A phenylalanine in a loop near the C terminus was the landmark of the site studied here, on an acetyltransferase from Bacteroidia. Around it lay a surface built mostly of loops, with nonpolar, polar and charged side chains. The binder was a helical miniprotein of 69 residues.

Target sequence: MKHLVIIGGGGMGKDIYHSAKHSIGYGTEYDIKGFIDDNLNSLDGCEGYPPVLDTIKNYQPSEDDVFTCSIGNVKTKRTLCEMIKDRGGKFITLLHETAQLGENVKLGDGCIIDSHAHIGSDTIIGENCLVQTFAGIGHDCRVGDYCRIDVRAFLVGGVRIEENVTIHTNAILNHHVVVEKDAVVAALSFVVRKVKAGTTVFGNPAKLLKY

Starting binder: GDDDDDDDEEKEEIAIYLQLHYLVYKMEGDPDLGEQTEKIIKYAESKGITKEEIQKLIEKADKLLEKFN

A model of the two together, with the target as the first chain:
Amino acid sequence: MKHLVIIGGGGMGKDIYHSAKHSIGYGTEYDIKGFIDDNLNSLDGCEGYPPVLDTIKNYQPSEDDVFTCSIGNVKTKRTLCEMIKDRGGKFITLLHETAQLGENVKLGDGCIIDSHAHIGSDTIIGENCLVQTFAGIGHDCRVGDYCRIDVRAFLVGGVRIEENVTIHTNAILNHHVVVEKDAVVAALSFVVRKVKAGTTVFGNPAKLLKY
Amino acid sequence: GDDDDDDDEEKEEIAIYLQLHYLVYKMEGDPDLGEQTEKIIKYAESKGITKEEIQKLIEKADKLLEKFN
């Protein structure tokens, strides 16, 4: 039996705890050991949760520990996940029981595929990605490592997003759009053309956010 | 003039988008959306929407959210 440690005990940490209890393999392949958070009091006053075990800074993985990361900011998430991996920590993918995957979908380790998410056939998703509730990813998409695809966002078929990309709530990426590394697509945006590395786009149709 | 009318329409569209983005931010509580809201505010200012106008949009949105808590 593996023991899941959730990195981050804030509001998203509580949501990921709930999702992990409803993901494939809970109770048979893994249980939930607790959280690690540099604020040891992050769950004070909250009932029904396993403990905050230690700070992230100090926690040393045990042999049967497995990890998931609830931190939303993709750069912070990468930093923390790499720290835990450097200590020998292993990440598992949480696949919610209500998510729907098409044929030949490939997922890296450490992903969270949340309730009612959809991933179309022949799509490949890298490691440590978050696909939130009701997000949709069409067929033949390519998603790099440490991407975040928020609630009800939709990637039409053939979309490619590179590593460290954030696609915020209700954003839609049209077919074959390319989003280069480190870019951000703001909430409620409709993207119809390539998004250059490190930039933010917003609106419908989406345009460069520049001031 | 006609250019003034086009500017008012653009400002109105930006203001609507900003207010909707702010509501999404407040409902979800995501710090990253907070950062994006701040950037969209700067964009709105660059298009001539005053800080006072933006504050009124935010106050109206906050009052609406209070009614549904």

All structures and outcomes here came from computed predictions of the interface, not from measurements. The starting design could not be placed on the target with confidence, and each mutant was made from the best design so far and compared with it.

## Leu23Met

Leu23Met, in the binder's first helix, left the ranking essentially unchanged. A branched nonpolar side chain gave way to a more flexible one, but neither version had a dependable binding mode. The starting design was retained.

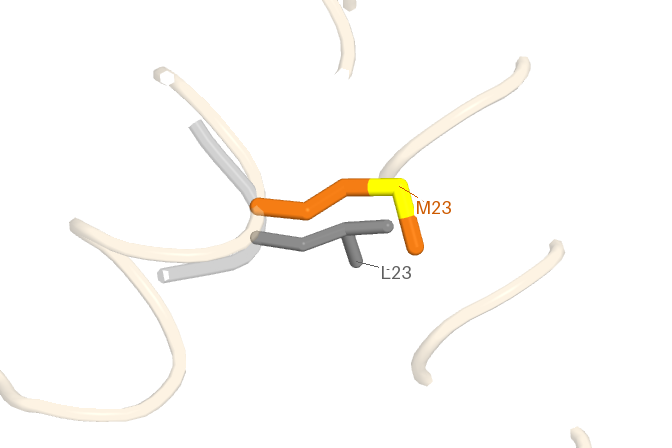
Leu23Met is shown with the old side chain gray and the new one orange, while target residues, blue in the close-ups, are too distant to be drawn. Only one of the repeated predictions is pictured each time, with dashes for its possible hydrogen bonds; the discussion ignores those that don't recur across predictions.

## Asp30Tyr/Asp32Glu/Tyr43Lys

The mutant Asp30Tyr/Asp32Glu/Tyr43Lys ranked worse than the start. It put an aromatic ring in the loop after the first helix, and in the second helix it lengthened an acid and traded a ring for a positive charge. Its placement remained uncertain, so no contact could explain the decline.

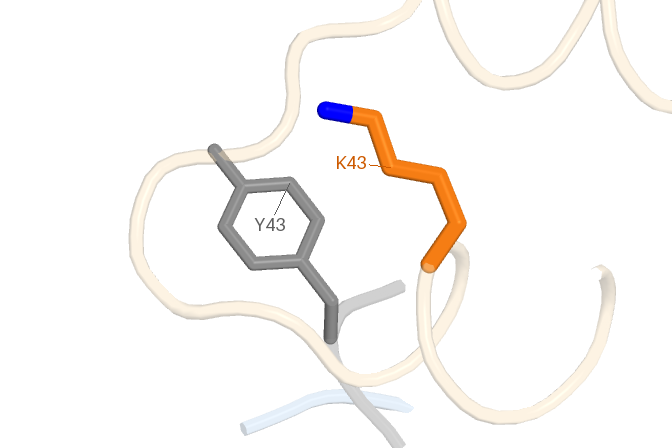
Tyr43Lys is shown with the old binder laid onto the new pose and no target residue near enough to draw.

## Asp32Gln/Lys39Ile/Lys42Met

Predicted affinity decreased with Asp32Gln/Lys39Ile/Lys42Met. These replacements removed three charges from the second helix and added nonpolar surface. Such surface can favor association when it is buried, but this binder found no convincing position on the target.

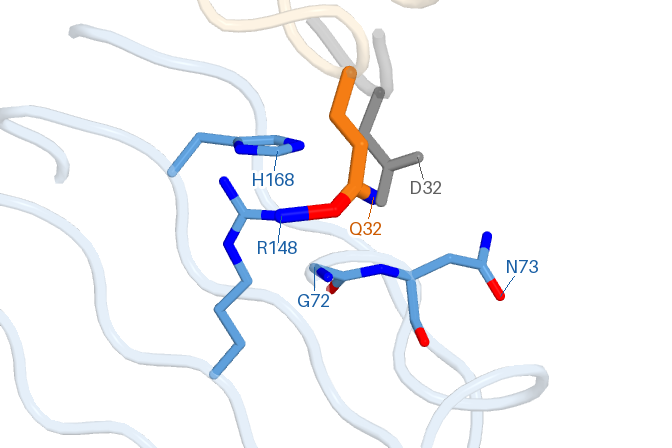
Asp32Gln is shown with target Gly72, Asn73, Arg148 and His168.

## Tyr17Phe/Asp32Met/Gln36Trp

Tyr17Phe/Asp32Met/Gln36Trp underperformed the starting design in silico. The first helix lost a hydroxyl group, while the second exchanged two polar side chains for a thioether and a bulky indole. The added hydrophobicity did not yield a well-defined complex, and the three effects could not be separated.

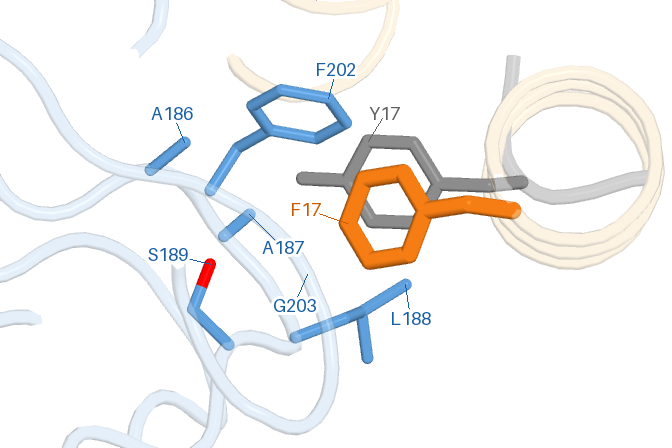
Tyr17Phe appears beside target Ala187, Leu188, Phe202 and Gly203.

## His21Ile/Asp32Glu/Ile40Trp

A worse ranking followed His21Ile/Asp32Glu/Ile40Trp. An imidazole in the first helix became a branched hydrocarbon, and two side chains in the second grew larger. With no trustworthy pose before or after, the cause remained unknown.

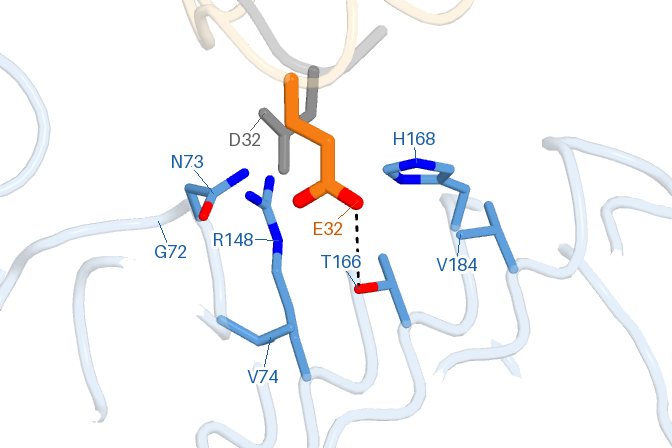
Asp32Glu is drawn with target Asn73, Val74, Arg148 and His168.

## Asp32Arg/Lys39Leu/Tyr43Ser

The combination Asp32Arg/Lys39Leu/Tyr43Ser ranked below the start. Along the second helix it reversed one charge, removed another and reduced an aromatic residue to a small alcohol. The binder's orientation stayed unresolved, leaving no contacts to compare.

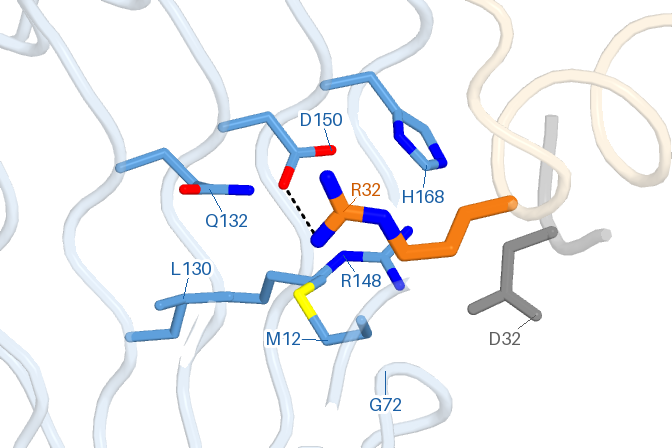
Asp32Arg appears with target Met12, Gln132, Arg148, Asp150 and His168.

## Lys39Leu/Lys42Met/Tyr43Trp

With Lys39Leu/Lys42Met/Tyr43Trp, predicted affinity fell. Residues three or four positions apart lie on the same side of a helix, so these replacements probably formed a continuous nonpolar patch. That was not enough to define a binding mode.

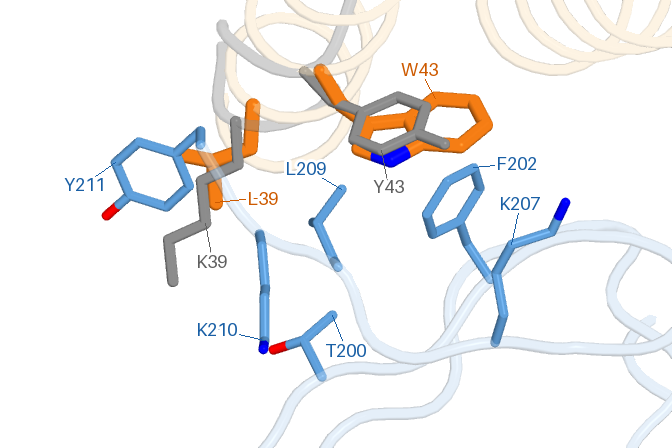
Tyr43Trp and Lys39Leu are shown with target Phe202, Lys207, Leu209 and Tyr211.

## His21Ala/Glu28Asp/Leu33Glu

The mutant His21Ala/Glu28Asp/Leu33Glu underperformed in silico. It shortened two side chains in the first helix and replaced a leucine in the second with a carboxylate, which is costly to bury. No reliable complex was available to show which replacement mattered.

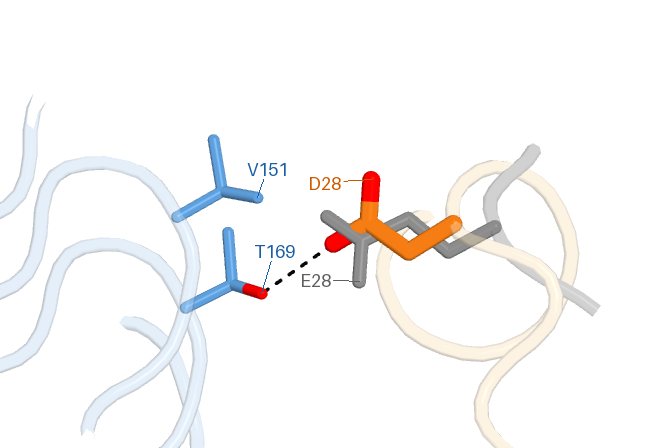
Glu28Asp is drawn beside target Val151 and Thr169.

## His21Met

On its own, His21Met ranked worse than the start. A polar ring in the first helix became a flexible nonpolar chain, and the pose remained doubtful. Together with the isoleucine and alanine mutants, this suggested a preference for histidine, although no contact showed why.

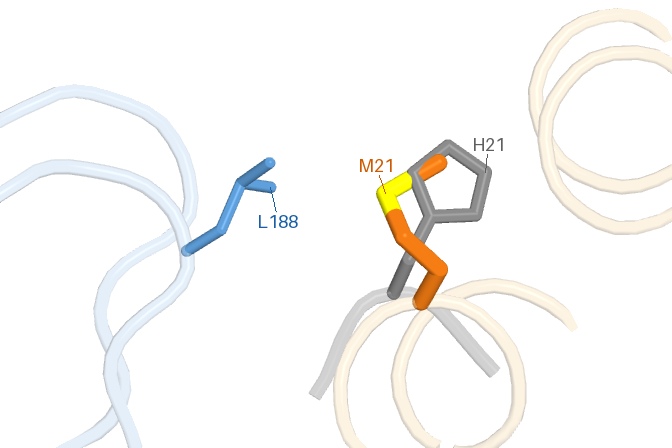
His21Met is shown near target Leu188, with the old binder laid onto the new pose.

## Glu28Asn

Glu28Asn made no appreciable difference to the ranking. Shortening and neutralizing this side chain at the end of the first helix did not settle the binder on the target. The start therefore remained the best design so far.

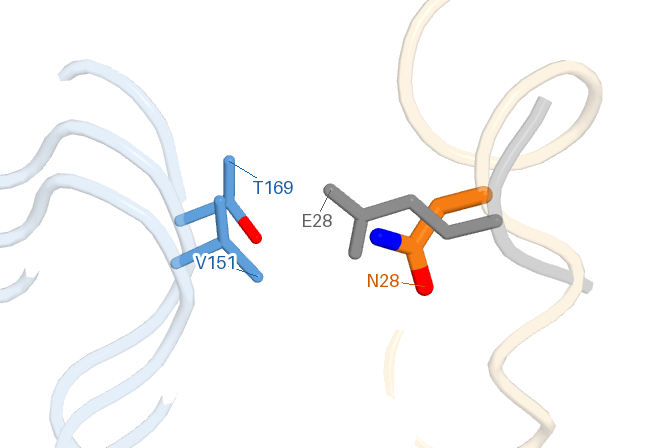
Glu28Asn appears next to target Val151 and Thr169.

## Gln36Leu

Gln36Leu increased predicted affinity by a large margin. The binder now adopted a credible pose, in which the new leucine of its second helix rested against target Ala186. An alanine methyl group offers an amide no hydrogen-bonding partner, so leucine could probably be buried there at a lower cost in desolvation than glutamine. Hydrophobicity alone may not have been sufficient, since the much larger tryptophan had appeared here in a mutant that ranked worse, albeit with other replacements. The Gln36Leu mutant became the best design so far.

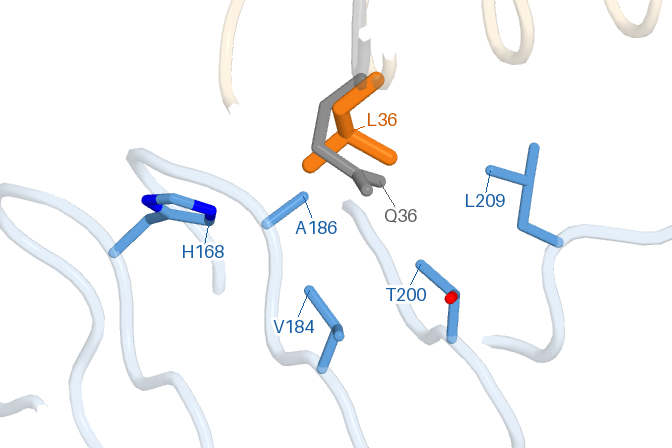
Gln36Leu is shown with target His168, Val184, Ala186, Thr200 and Leu209.

## Leu20Arg/Glu28Tyr/Tyr43Leu

Leu20Arg/Glu28Tyr/Tyr43Leu ranked far worse than the best design so far, and the pose became uncertain again. Binder Leu20 had only grazed target Leu188, but binder Glu28 had packed against and hydrogen-bonded to target Thr169. Binder Tyr43 had lain against target Phe202, Lys207 and Leu209, with a hydrogen bond to the lysine. The replacements at 28 and 43 were thus the likelier causes, though neither was isolated.

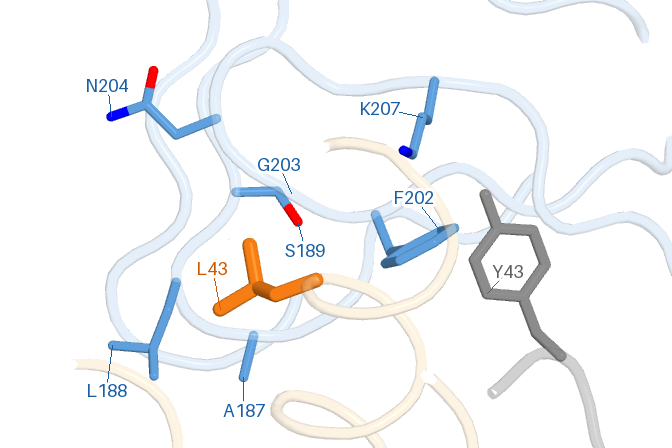
Tyr43Leu is shown with target Leu188, Phe202, Gly203 and Lys207, with the mutant laid onto the earlier design's pose.

## Tyr17Leu

Predicted affinity dropped sharply with Tyr17Leu. From the first helix, the tyrosine had covered target Phe202 and Gly203 and hydrogen-bonded to the backbone of target Ala187. Leucine kept only the contact with Phe202, presumably because it lacked both the reach and the hydroxyl.

Contacts also shifted along the helix. Binder Leu20 settled on target Leu188, while binder His21 met target Ala186 and took up a hydrogen bond to the Ala187 backbone. Binder Val24 and Glu28, however, lost their hold on target Thr169. The tyrosine, which may have helped to position the whole helix, was kept.

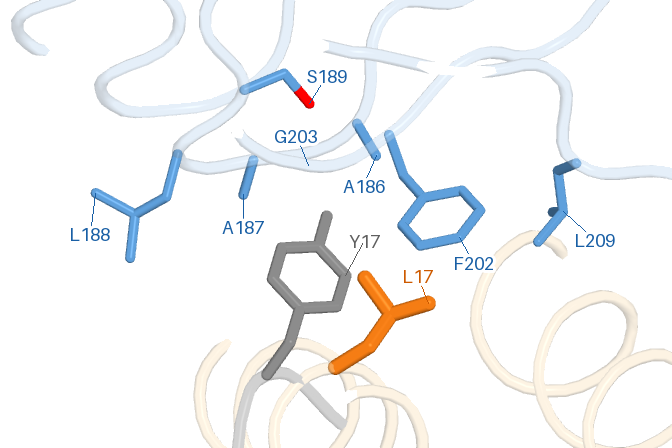
Tyr17Leu is drawn among target Ala186, Ala187, Leu188, Phe202 and Gly203.

## Asp30Tyr/Lys39Met/Tyr43Asp

The mutant Asp30Tyr/Lys39Met/Tyr43Asp underperformed heavily in silico and was discarded. In the binder's loop, Asp30 had formed a salt bridge with target Arg148, despite lying near the like charge of target Asp150. Tyrosine gave up that bridge, packing instead against both residues and target Met12 and hydrogen-bonding to target Gln132.

Binder Met39 added target Leu209 to the lysine's contact with target Tyr211, and binder Leu36 reached target His168. Binder Asp43 still touched target Phe202 and Leu209 but no longer engaged Lys207. Elsewhere, binder Glu28 parted from target Thr169, and binder Asp32 lost its hydrogen bond to target Asn73. The new packing apparently could not make up for the lost polar interactions, but no single replacement could be blamed.

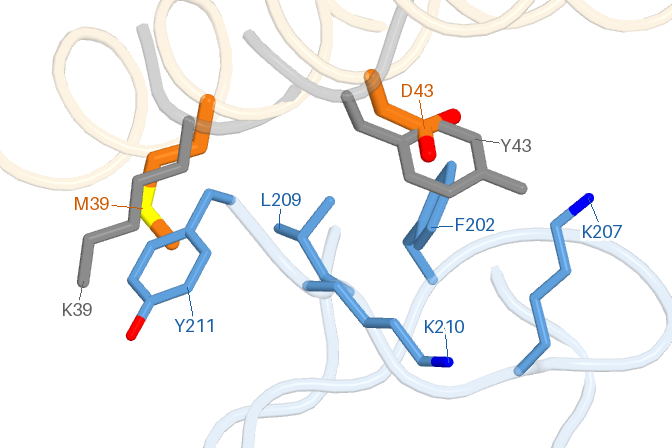
Tyr43Asp and Lys39Met appear with target Phe202, Lys207, Leu209 and Tyr211.

## Asp30Glu

Asp30Glu ranked far below the best design so far. The longer acid kept the salt bridge with target Arg148, packed against that residue and no longer sat close to target Asp150. The only evident loss was the packing of binder Glu28 against target Thr169, so the contacts did not explain a decline of this size. The loop may have depended on the shorter geometry of aspartate, which was retained.

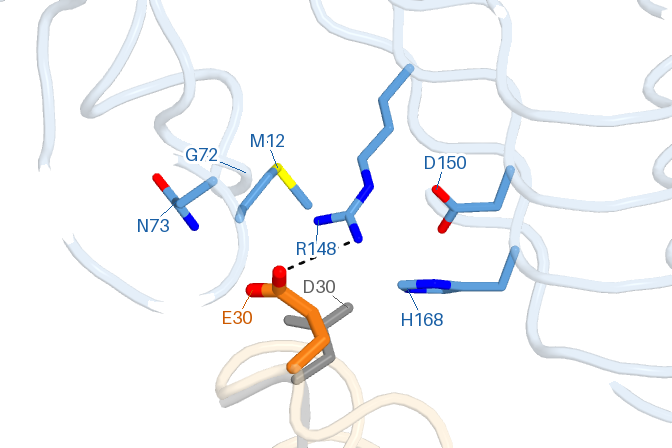
Asp30Glu is shown with target Met12, Asn73, Arg148, Asp150 and His168.

## Leu20Arg/Asp32Glu/Gln55Glu

Leu20Arg/Asp32Glu/Gln55Glu outperformed the best design so far in silico. Binder Glu32 preserved the aspartate's salt bridge with target Arg148 and its packing and hydrogen bond with target Asn73, and it added a hydrogen bond to the Asn73 backbone. Binder Leu36 also gained contact with target His168. Binder Arg20, like the leucine before it, merely brushed target Leu188, and position 55 in the third helix made no lasting contact in either form.

The longer reach of Glu32 was a plausible contributor, but it was not tested alone, and it had appeared in two worse-ranking mutants that lacked Leu36. All three replacements were carried forward.

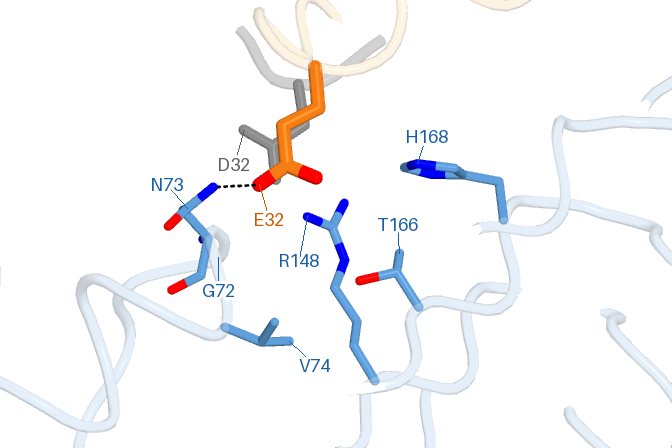
Asp32Glu appears among target Gly72, Asn73, Val74, Arg148 and His168.

## Glu28Gln/Lys39Gln/Phe68Met

Predicted affinity increased with Glu28Gln/Lys39Gln/Phe68Met. Binder Gln28 maintained the packing and hydrogen bond with target Thr169, and binder Gln39 lay against target Leu209 and Tyr211, as the lysine had in the parent design. Position 68, in the third helix, had no persistent target partner before or after. Neutral amides may have been cheaper to bury against these uncharged residues, but the unchanged contacts offered no direct explanation. The three replacements were kept together.

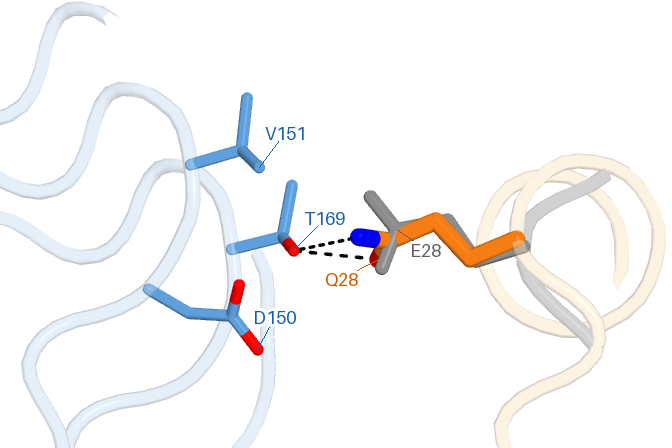
Glu28Gln is drawn with target Asp150, Val151 and Thr169.

## The final design and its interface

The best design overall carried Leu20Arg/Glu28Gln/Asp32Glu/Gln36Leu/Lys39Gln/Gln55Glu/Phe68Met. It ranked far better than the start, and its interface was predicted with confidence.

Final binder: GDDDDDDDEEKEEIAIYLQRHYLVYKMQGDPELGELTEQIIKYAESKGITKEEIEKLIEKADKLLEKMN

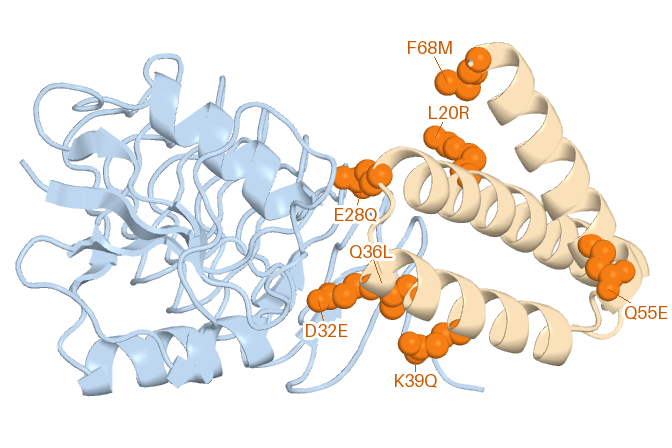
The whole final complex is shown with the target pale blue, the binder pale orange and the side chains that differ from the start as orange spheres.

The predictions favored a binder that presented two helices and their connecting loop, with a medium-sized aliphatic side chain at the center. Binder Leu36 filled that role against target His168, Val184 and Ala186, flanked by binder Leu33 on target His168 and binder Ile40 on target Leu209. Around target Phe202, the favored side chains were aromatic rings that could also hydrogen-bond: binder Tyr17 to the backbone of target Ala187 and, on less direct evidence, binder Tyr43 to target Lys207. Binder His21 added packing against target Ala187, Val24 against target Thr169 and Leu188, and Lys42 against target Tyr211.

Facing target Arg148, the predictions favored acids, specifically aspartate at binder position 30, while the best design used glutamate at 32 to engage target Asn73 as well. Glutamines at binder positions 28 and 39 suited the uncharged surfaces at target Thr169 and at target Leu209 and Tyr211, although their support, like that for Glu32, came from combined replacements. The computed results argued against shrinking either interface tyrosine, lengthening the loop aspartate, or accepting extra packing at the expense of the salt bridges and hydrogen bonds around the nonpolar center.